# Nanobody substitutions against a DUF5655 domain-containing protein

The target was a DUF5655 domain-containing protein from a Clostridiales bacterium.

Target sequence: MDLAFAELDFFRDGQDKLPIYLALRADFTALAPGCEVRVHKTSISFSAPRPFVYVGFPFRKNYKGWPDRHLVISFNADGPREHPQVVQSTFIRNKLYTIHAVVPYPGELDPELLGMVRFSLHYRNPSGGKT

Starting nanobody, numbered sequentially: QVQLQESGGGLVQAGGSLRLSCAASGRTDNTVGMGWFRQAPGKEREFVATIYWLNDKTYYTDSVKGRFTISRDNAKNTVYLQMNSLKPDDTAVYYCAARNHFGGRRFGPEEYDYWGQGTQVTVSS

Predicted complex (target, then binder):
């Protein structure tokens, strides 16, 4: 499991969250083998070939009742999503929402949540009916 | 590492109401949700309701929808079950439970990590 320097550097001020990222990276690269991992200023994107999920630090600092240690994943859907880890569904435009979910511990994602990321993969990267 | 203490059980006539409380103490930083289960004599422990900390989403078993309401206070250490329109079939020991991991919408007893001792609710006809 070889991390790029940029990925490690992204967590230089959030090293306690690196284990969460490593588990997410494993899930997303298994979901989309050969996906491109790209580090941006405020997020890390996974693309195959279009971005289907982003990992970032929390939007809100010190929100009461949220875990102290967590990362946020963001992905797309054709409408809102309901799940215990989904904290926001943001309307962007017709049939396009950004879903934000909180991941507070390392380990495999819940199958329902991973399924929502899988939906985002195919929604952003339609294959034209044949795979 | 988490201790749960139920209170508020008792005897009530059919059609009446009770409010159960569950106080959590100890290492609650990893708790992501809490819920209520019930067990009648000779029956399996069954899911009643749960609430998640992150977004206050609630889930109920079908037989209590519209009658029971799960809630929590702003301190997030206490969960309540408001039980209205009680029926004799609601008679059971009610258990508070806490979970440290999400499991999607799975609400079996195996999904919960800590349990209270239970409080008896008896609904007379």
């Amino acid at each position: 499991m070889d991390l790029a320097f940029a990925e490690l550097d992204f967590f230089r001020d959030g090293q306690d969250k690196l284990p969460i990222y490593l588990a997410l990276r494993a899930d997303f690269t298994a979901l989309a083998p050969g996906c491109e991992v790209r580090v941006h200023k405020t997020s890390i994107s996974f693309s195959a070939p279009r971005p289907f999920v982003y990992v970032g630090f929390p939007f809100r600092k010190n929100y009461k009742g949220w875990p102290d240690r967590h990362l946020v994943i963001s992905f797309n859907a054709d409408g809102p999503r309901e799940h215990p880890q989904v904290v926001q569904s943001t309307f962007i435009r017709n049939k396009l929402y950004t879903i934000h979910a909180v991941v507070p511990y390392p380990g495999e994602l819940d199958p329902e949540l991973l399924g929502m990321v899988r939906f985002s993969l195919h929604y952003r990267n339609p294959s034209g009916g044949k795979t | 590492q988490v201790q749960l203490q139920e209170s508020g059980g008792g005897l009530v006539q059919a059609g009446g109401s009770l409010r159960l409380s569950c106080a959590a103490s100890g290492r609650t930083d990893n708790t992501v949700g809490m819920g209520w289960f019930r067990q009648a004599p000779g029956k399996e422990r069954e899911f009643v309701a749960t609430i998640y900390w992150l977004n206050d989403k609630t889930y109920y078993t079908d037989s209590v929808k519209g009658r029971f309401t799960i809630s929590r206070d702003n301190a997030k250490n206490t969960v309540y079950l408001q039980m209205n329109s009680l029926k004799p079939d609601d008679t059971a020991v009610y258990y508070c439970a806490a979970r440290n991991h999400f499991g999607g919408r799975r609400f079996g007893p195996e999904e919960y990590d800590y349990w209270g001792q239970g409080t008896q609710v008896t609904v007379s006809s």

All structures and changes in binding were computed, and none was checked by experiment.

## Leu54 to Met and Gly103 to Val

The first design changed the nanobody's Leu54 to Met and Gly103 to Val. Leu54, in CDR2, lay against target Trp66, Gln85, Val87 and Val102, while Gly103, in CDR3, grazed target Asp110.

Predicted binding was much weaker, and no reliable complex emerged. Methionine may have fitted the largely hydrophobic patch poorly, or valine may have strained the loop, but the effects could not be separated. The starting sequence remained the parent, the best design so far and the basis for the next.

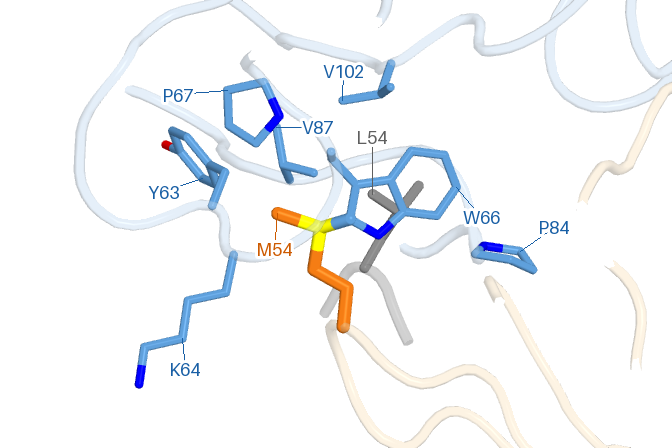
Leu54 (gray) to Met (orange), with target residues including Trp66, Val87 and Val102 in blue. These views use one predicted model apiece and draw its polar contacts as dashes; the text follows the consensus of the predictions, so the two can differ.

## Asn55 to Tyr

Asn55 in CDR2 hydrogen-bonded to the backbone of target His83, Pro84 and Val86 and rested on Pro84. With tyrosine in its place, computed binding went down sharply. The model found no convincing placement, probably because a bulky ring could not reproduce the small amide's close approach to the backbone.

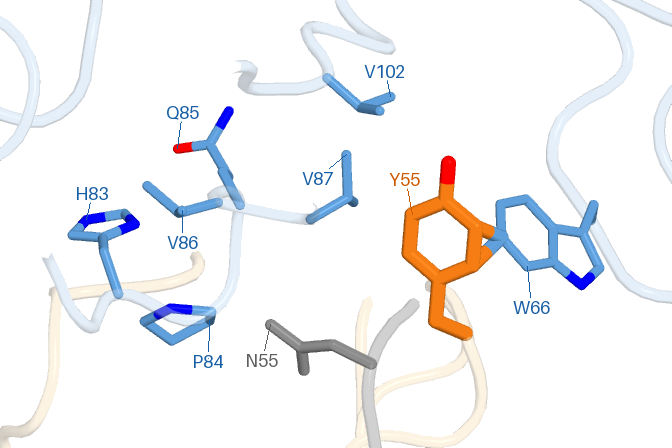
Asn55 to Tyr, beside target His83, Pro84 and Val86.

## Asn100 to Ala

Alanine replaced Asn100, a CDR3 residue that only brushed target Tyr105. This design was far less likely to bind, by the model, and its position on the target was uncertain. So light a contact did not explain the loss, though an effect on loop shape was possible.

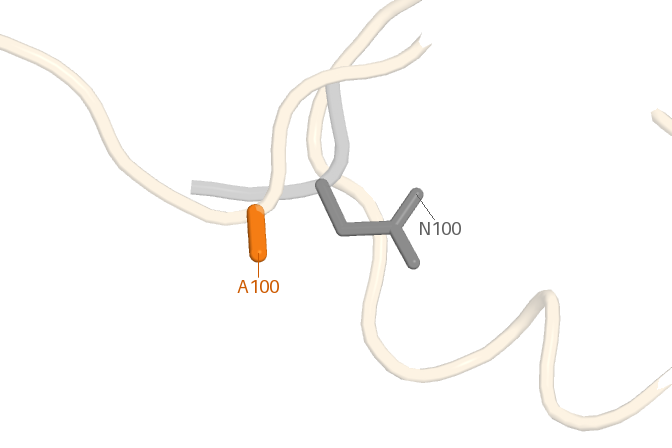
Asn100 to Ala, with no target residue near enough to be drawn.

## Arg105 to Tyr

The nanobody's Arg105, in marginal contact with target Glu82 and Glu112, became tyrosine. The substitution was predicted to destabilize the complex greatly, and the parent was kept. No dependable structure resulted, but a large neutral ring may have been a poor match for the neighboring carboxylates.

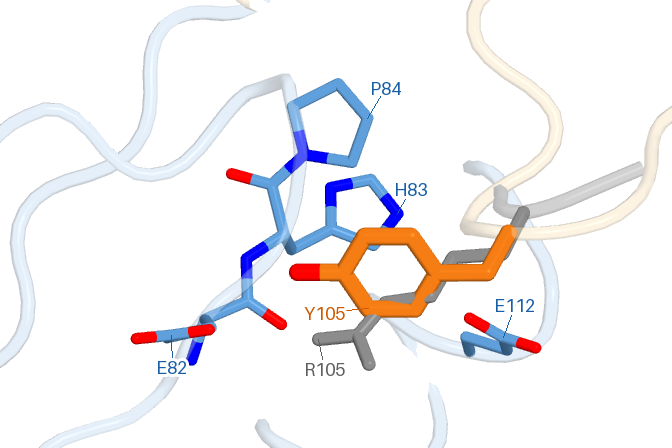
Arg105 to Tyr, near target Glu82 and Glu112.

## Tyr52 to Phe and Asn100 to Lys

This design paired Tyr52 to Phe in CDR2 with Asn100 to Lys in CDR3. Tyr52 had rested on target Pro84, and Asn100 had just reached target Tyr105. Predicted binding was much stronger, and the design became the parent.

Phe52 and Lys100 kept those same contacts, but nearby the nanobody's Lys57 settled against target Pro84 and took over from Asn55 the hydrogen bonds to the backbone of target His83 and Val86. Removing the tyrosine hydroxyl may have allowed this rearrangement, although neither substitution could be credited alone.

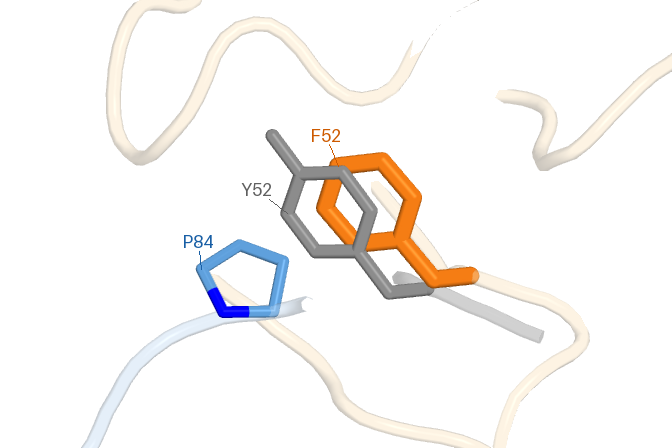
Tyr52 to Phe, beside target Pro84.

## Glu110 to Ser

Glu110 in CDR3, which had no persistent contact with the target, was changed to serine. Computed binding went up, and the substitution was carried forward. Ser110 made no lasting contact either, so direct interactions did not explain the gain. One possibility was that CDR3, with less negative charge, better suited the acidic surface around target Asp110 and Glu112.

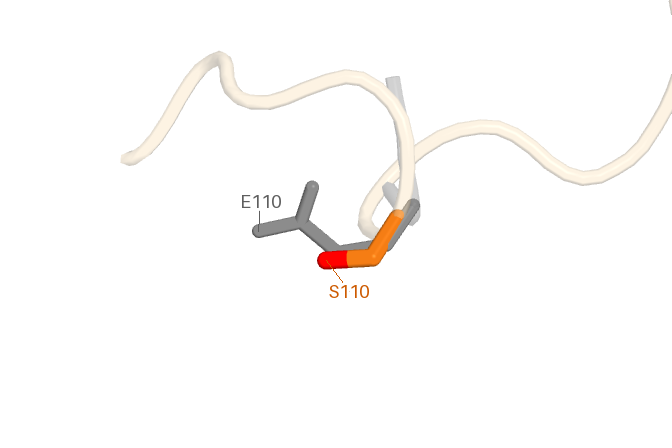
Glu110 to Ser, with no target residue close enough to show.

## Phe102 to Lys

Phe102 in CDR3 nestled among target Trp66, Pro84, Gln85, Pro104 and Tyr105, and its backbone hydrogen-bonded to that tyrosine. Lysine here made the nanobody much less likely to bind, by the model, which could not place it reliably. A flexible, charged chain probably could not stand in for an aromatic ring in these mostly nonpolar surroundings.

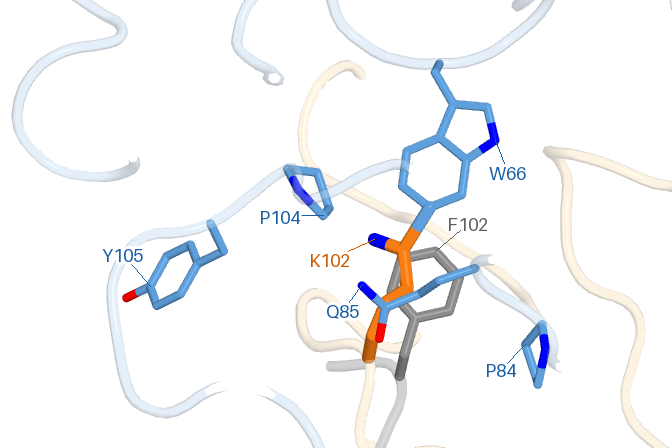
Phe102 to Lys, among target Trp66, Pro84, Gln85, Pro104 and Tyr105.

## Gly104 to Asn

Asparagine was substituted for the nanobody's Gly104, whose backbone hydrogen-bonded to target Asp110. Computed binding fell steeply.

Asn104 kept that bond and added a contact with target Pro111. Elsewhere, the nanobody's Lys57 ceded its contacts with target His83, Pro84 and Val86 back to Asn55. A side chain may have disturbed a loop conformation that favored glycine, at a cost the added contact could not repay.

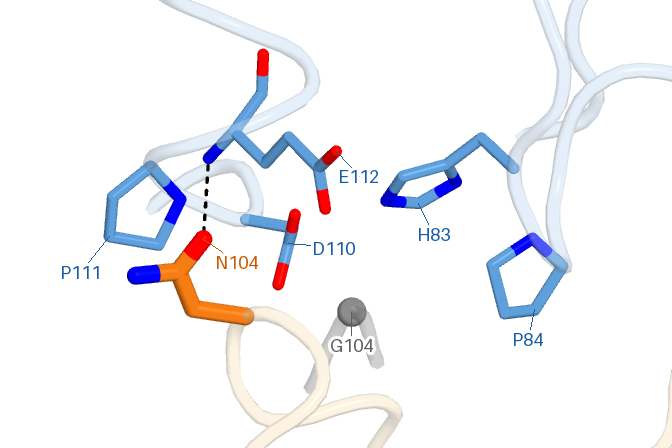
Gly104 to Asn, near target Asp110, Pro111 and Glu112.

## Phe52 to Ile and Lys100 to Ser

The nanobody's Phe52, lying on target Pro84, became isoleucine, while Lys100, skimming target Tyr105, became serine. Together they were predicted to destabilize the complex severely, leaving no well-defined binding mode. Loss of ring stacking on the proline was a plausible cause, but the shorter, uncharged residue at position 100 could also have been responsible.

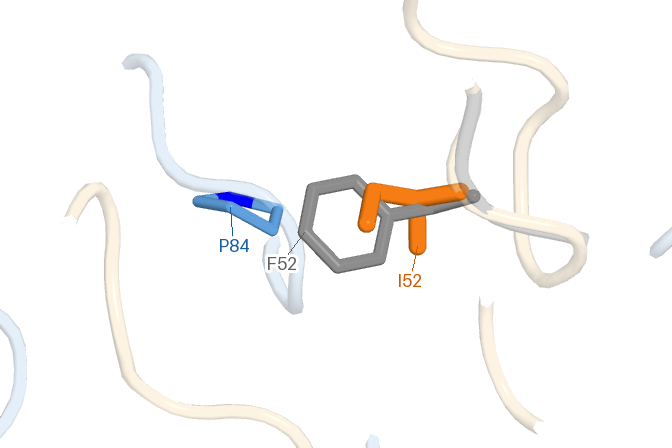
Phe52 to Ile beside target Pro84, with the variant laid onto the parent's pose.

## Leu54 to Ser

In this parent, Leu54 of CDR2 touched target Tyr63 as well as Trp66, Gln85, Val87 and Val102. Changing it to serine gave far weaker predicted binding. No trustworthy complex was obtained, presumably because a short polar side chain left the hydrophobic patch uncovered.

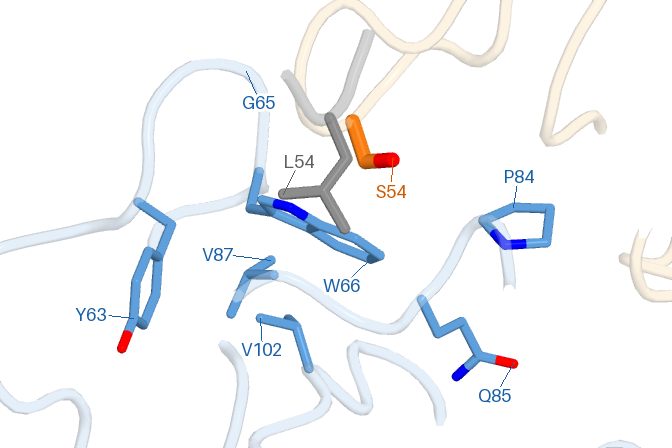
Leu54 to Ser, with target Tyr63, Trp66, Val87 and Val102.

## Arg105 to His

Histidine replaced the nanobody's Arg105, which by now lay against target Pro84 and held target Glu112 through a salt bridge and a backbone hydrogen bond. The substitution was predicted to stabilize the complex, and this design became the parent.

His105 gave up the salt bridge and the proline contact but kept the backbone bond. It also pressed against target Glu82 and Glu112 and hydrogen-bonded to both. The compact, polar imidazole apparently bridged these carboxylates in a way that the longer arginine and tyrosine had not.

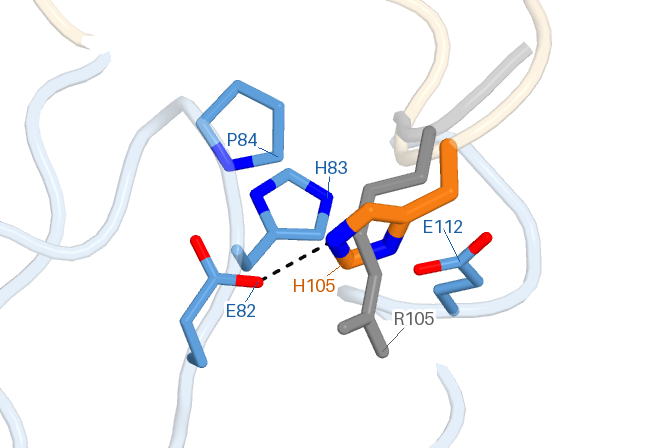
Arg105 to His, with target Glu82, Pro84 and Glu112.

## Gly104 to Asp

Gly104 in CDR3, still bonded through its backbone to target Asp110, was changed to aspartate. By the model, the design was far less likely to bind, and it had no settled orientation. Besides any cost of losing glycine's flexibility, the new carboxylate may have been repelled by target Asp110 and Glu112.

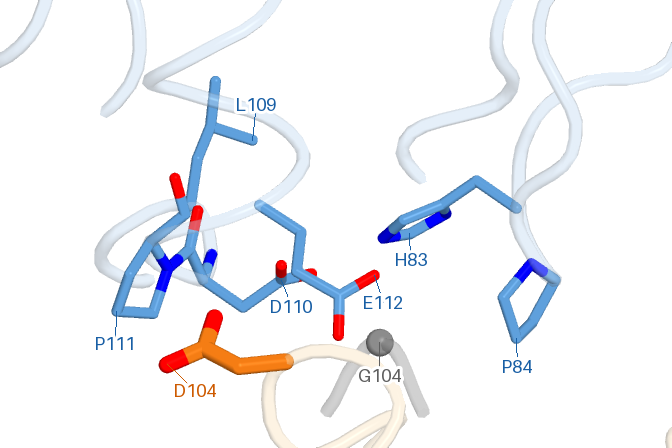
Gly104 to Asp near target Asp110 and Glu112, with the variant laid onto the parent's pose.

## Phe102 to Ile

Isoleucine took the place of the nanobody's Phe102, whose ring spanned target Trp66, Pro84, Gln85, Pro104 and Tyr105. Computed binding dropped by a large margin.

Ile102 retained the backbone bond to target Tyr105 but packed against only Pro84 and Gln85, while the nanobody's His105 gained a contact with that proline. Hydrophobicity alone seemed insufficient, and the site probably needed the breadth of a flat ring.

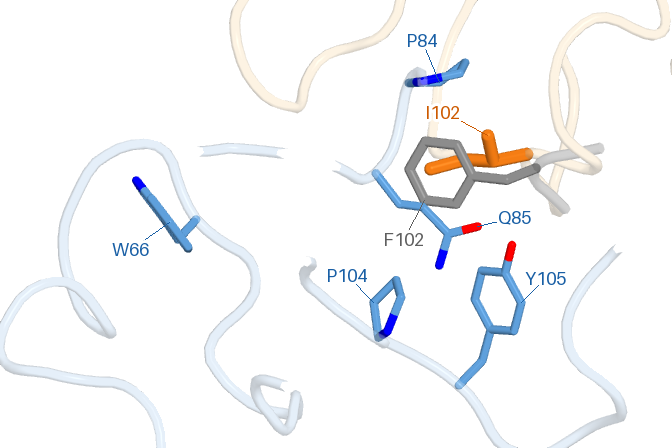
Phe102 to Ile, among target Trp66, Pro84, Gln85, Pro104 and Tyr105.

## Leu54 to Tyr

Leu54 of CDR2, seated among target Tyr63, Trp66, Gln85, Val87 and Val102, was changed to tyrosine. Predicted binding became much weaker.

The nanobody shifted, with Tyr54 lying against target Gly65, Trp66, Pro67 and Tyr105 and hydrogen-bonding to the last. Its Asn55 gained a bond to the backbone of target Pro84, but its Val32 and Trp53 left target Trp66, and its Asp56 lost a salt bridge to target Lys64. The ring was probably too large for leucine's place.

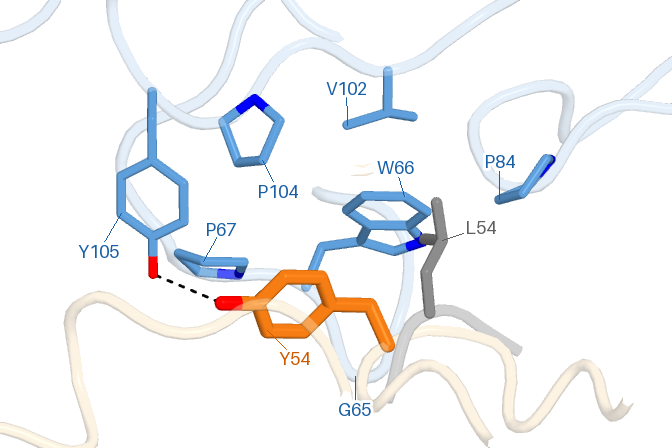
Leu54 to Tyr, with target Gly65, Trp66, Pro67 and Tyr105.

## Gly104 to Arg

Arginine was introduced at the nanobody's Gly104, the backbone partner of target Asp110. This was predicted to destabilize the complex markedly.

Arg104 only grazed target Asp110 and Pro111, and the backbone bond was gone. The nanobody moved, restoring Asn55's contacts with target His83, Pro84 and Val86 but pulling its Val32 and Trp53 off target Trp66 and its Leu54 off target Tyr63. Neutral, acidic and basic replacements had all fared badly, suggesting that size or backbone geometry mattered more than charge.

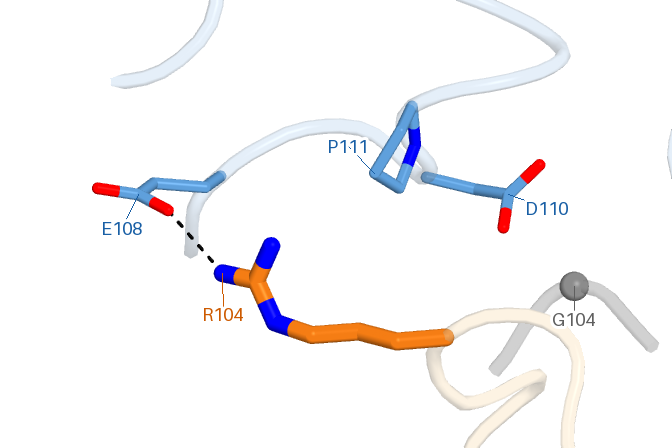
Gly104 to Arg near target Glu108, Asp110 and Pro111, with the parent laid onto the new pose.

## Trp53 to Tyr and Arg106 to Leu

This design combined Trp53 to Tyr in CDR2 with Arg106 to Leu in CDR3. Trp53 had leaned on target Trp66, and Arg106 had lightly touched target Asp110 and Pro111. Computed binding went far down, and no credible complex was found. The smaller ring, the loss of positive charge near an acidic loop, or both could have been the cause.

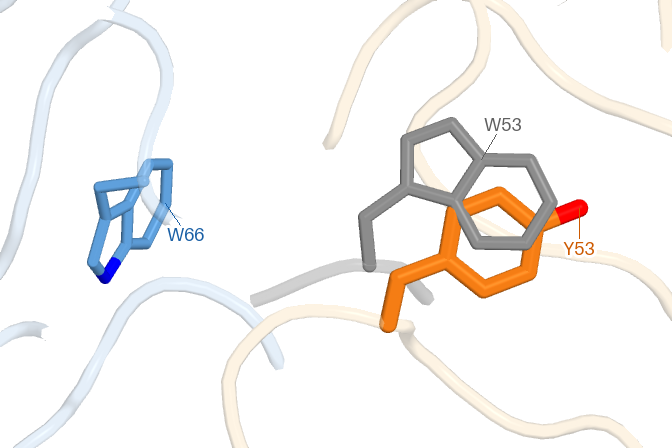
Trp53 to Tyr, beside target Trp66.

## Lys57 to Ile

Lys57 in CDR2 formed a salt bridge with target Glu82, hydrogen-bonded to the backbone of target His83 and Val86, and lay along Pro84. With isoleucine there, predicted binding was weaker. Ile57 kept only the proline contact, and a new salt bridge between nanobody Arg106 and target Asp110 apparently did not make up for the missing amino group.

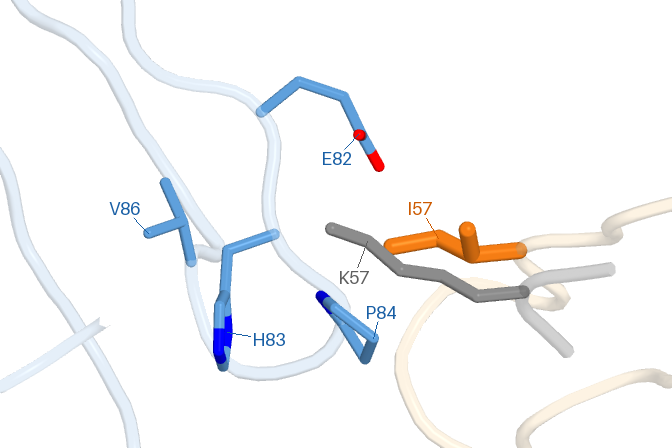
Lys57 to Ile, with target Glu82, His83, Pro84 and Val86.

## Lys57 to Arg

The same Lys57, engaging target Glu82, His83, Pro84 and Val86, was changed to arginine. Computed binding was essentially unchanged, and the parent was retained. Arg57 lost the proline contact but preserved the salt bridge and the bonds to the target backbone, suggesting that these polar interactions were the position's main contribution.

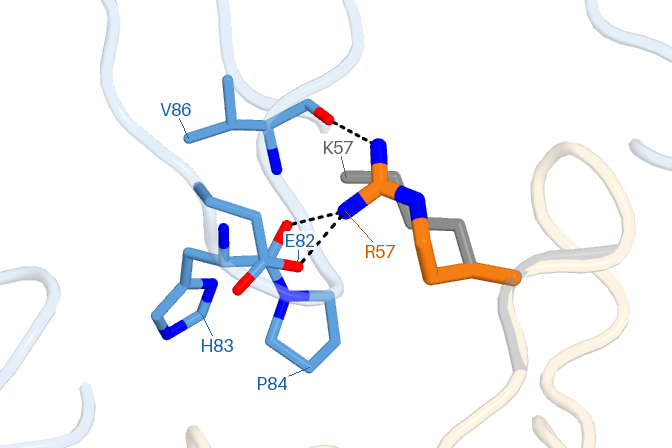
Lys57 to Arg, with target Glu82, His83, Pro84 and Val86.

## Tyr52 to Phe, Asn100 to Lys, Arg105 to His and Glu110 to Ser together

The best design carried these four substitutions. Its predicted binding was much stronger than that of the starting nanobody, and its interface was modelled with confidence.

Final sequence: QVQLQESGGGLVQAGGSLRLSCAASGRTDNTVGMGWFRQAPGKEREFVATIFWLNDKTYYTDSVKGRFTISRDNAKNTVYLQMNSLKPDDTAVYYCAARKHFGGHRFGPSEYDYWGQGTQVTVSS

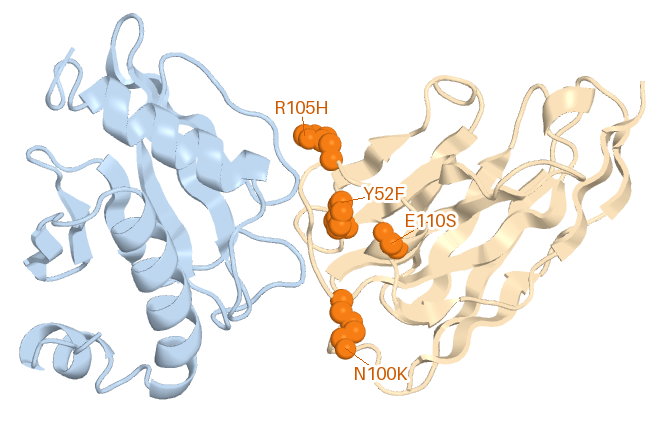
The final complex, with the target pale blue, the nanobody pale orange and the side chains changed from the start as orange spheres.

## What the predictions favored

On this loop-rich site, the predictions favored nonpolar side chains of particular shapes: leucine at nanobody position 54 against target Trp66, Val87 and Val102, and phenylalanine at 102 reaching from target Pro84 to Tyr105. Around them, the nanobody's Phe52 covered target Pro84, its Val32 and Trp53 met target Trp66, and its His101 met target Tyr105.

For polar recognition, they favored lysine or arginine at nanobody position 57, facing target Glu82 and the adjacent backbone, and histidine at 105 between target Glu82 and Glu112. Glycine was preferred at 104, where the backbone bonded to target Asp110, and serine over glutamate at nanobody position 110. The nanobody's Asp56 and Tyr59, neither of which was varied, paired with target Lys64 and Glu82, respectively.

In the nanobody, the predictions argued against a small polar or bulky aromatic residue at 54, tyrosine at 55 or 105, loss of the charge at 57 or the ring at 102, and an added side chain at 104. They also disfavored alanine at 100, a reminder that a residue with little target contact was not necessarily free to change.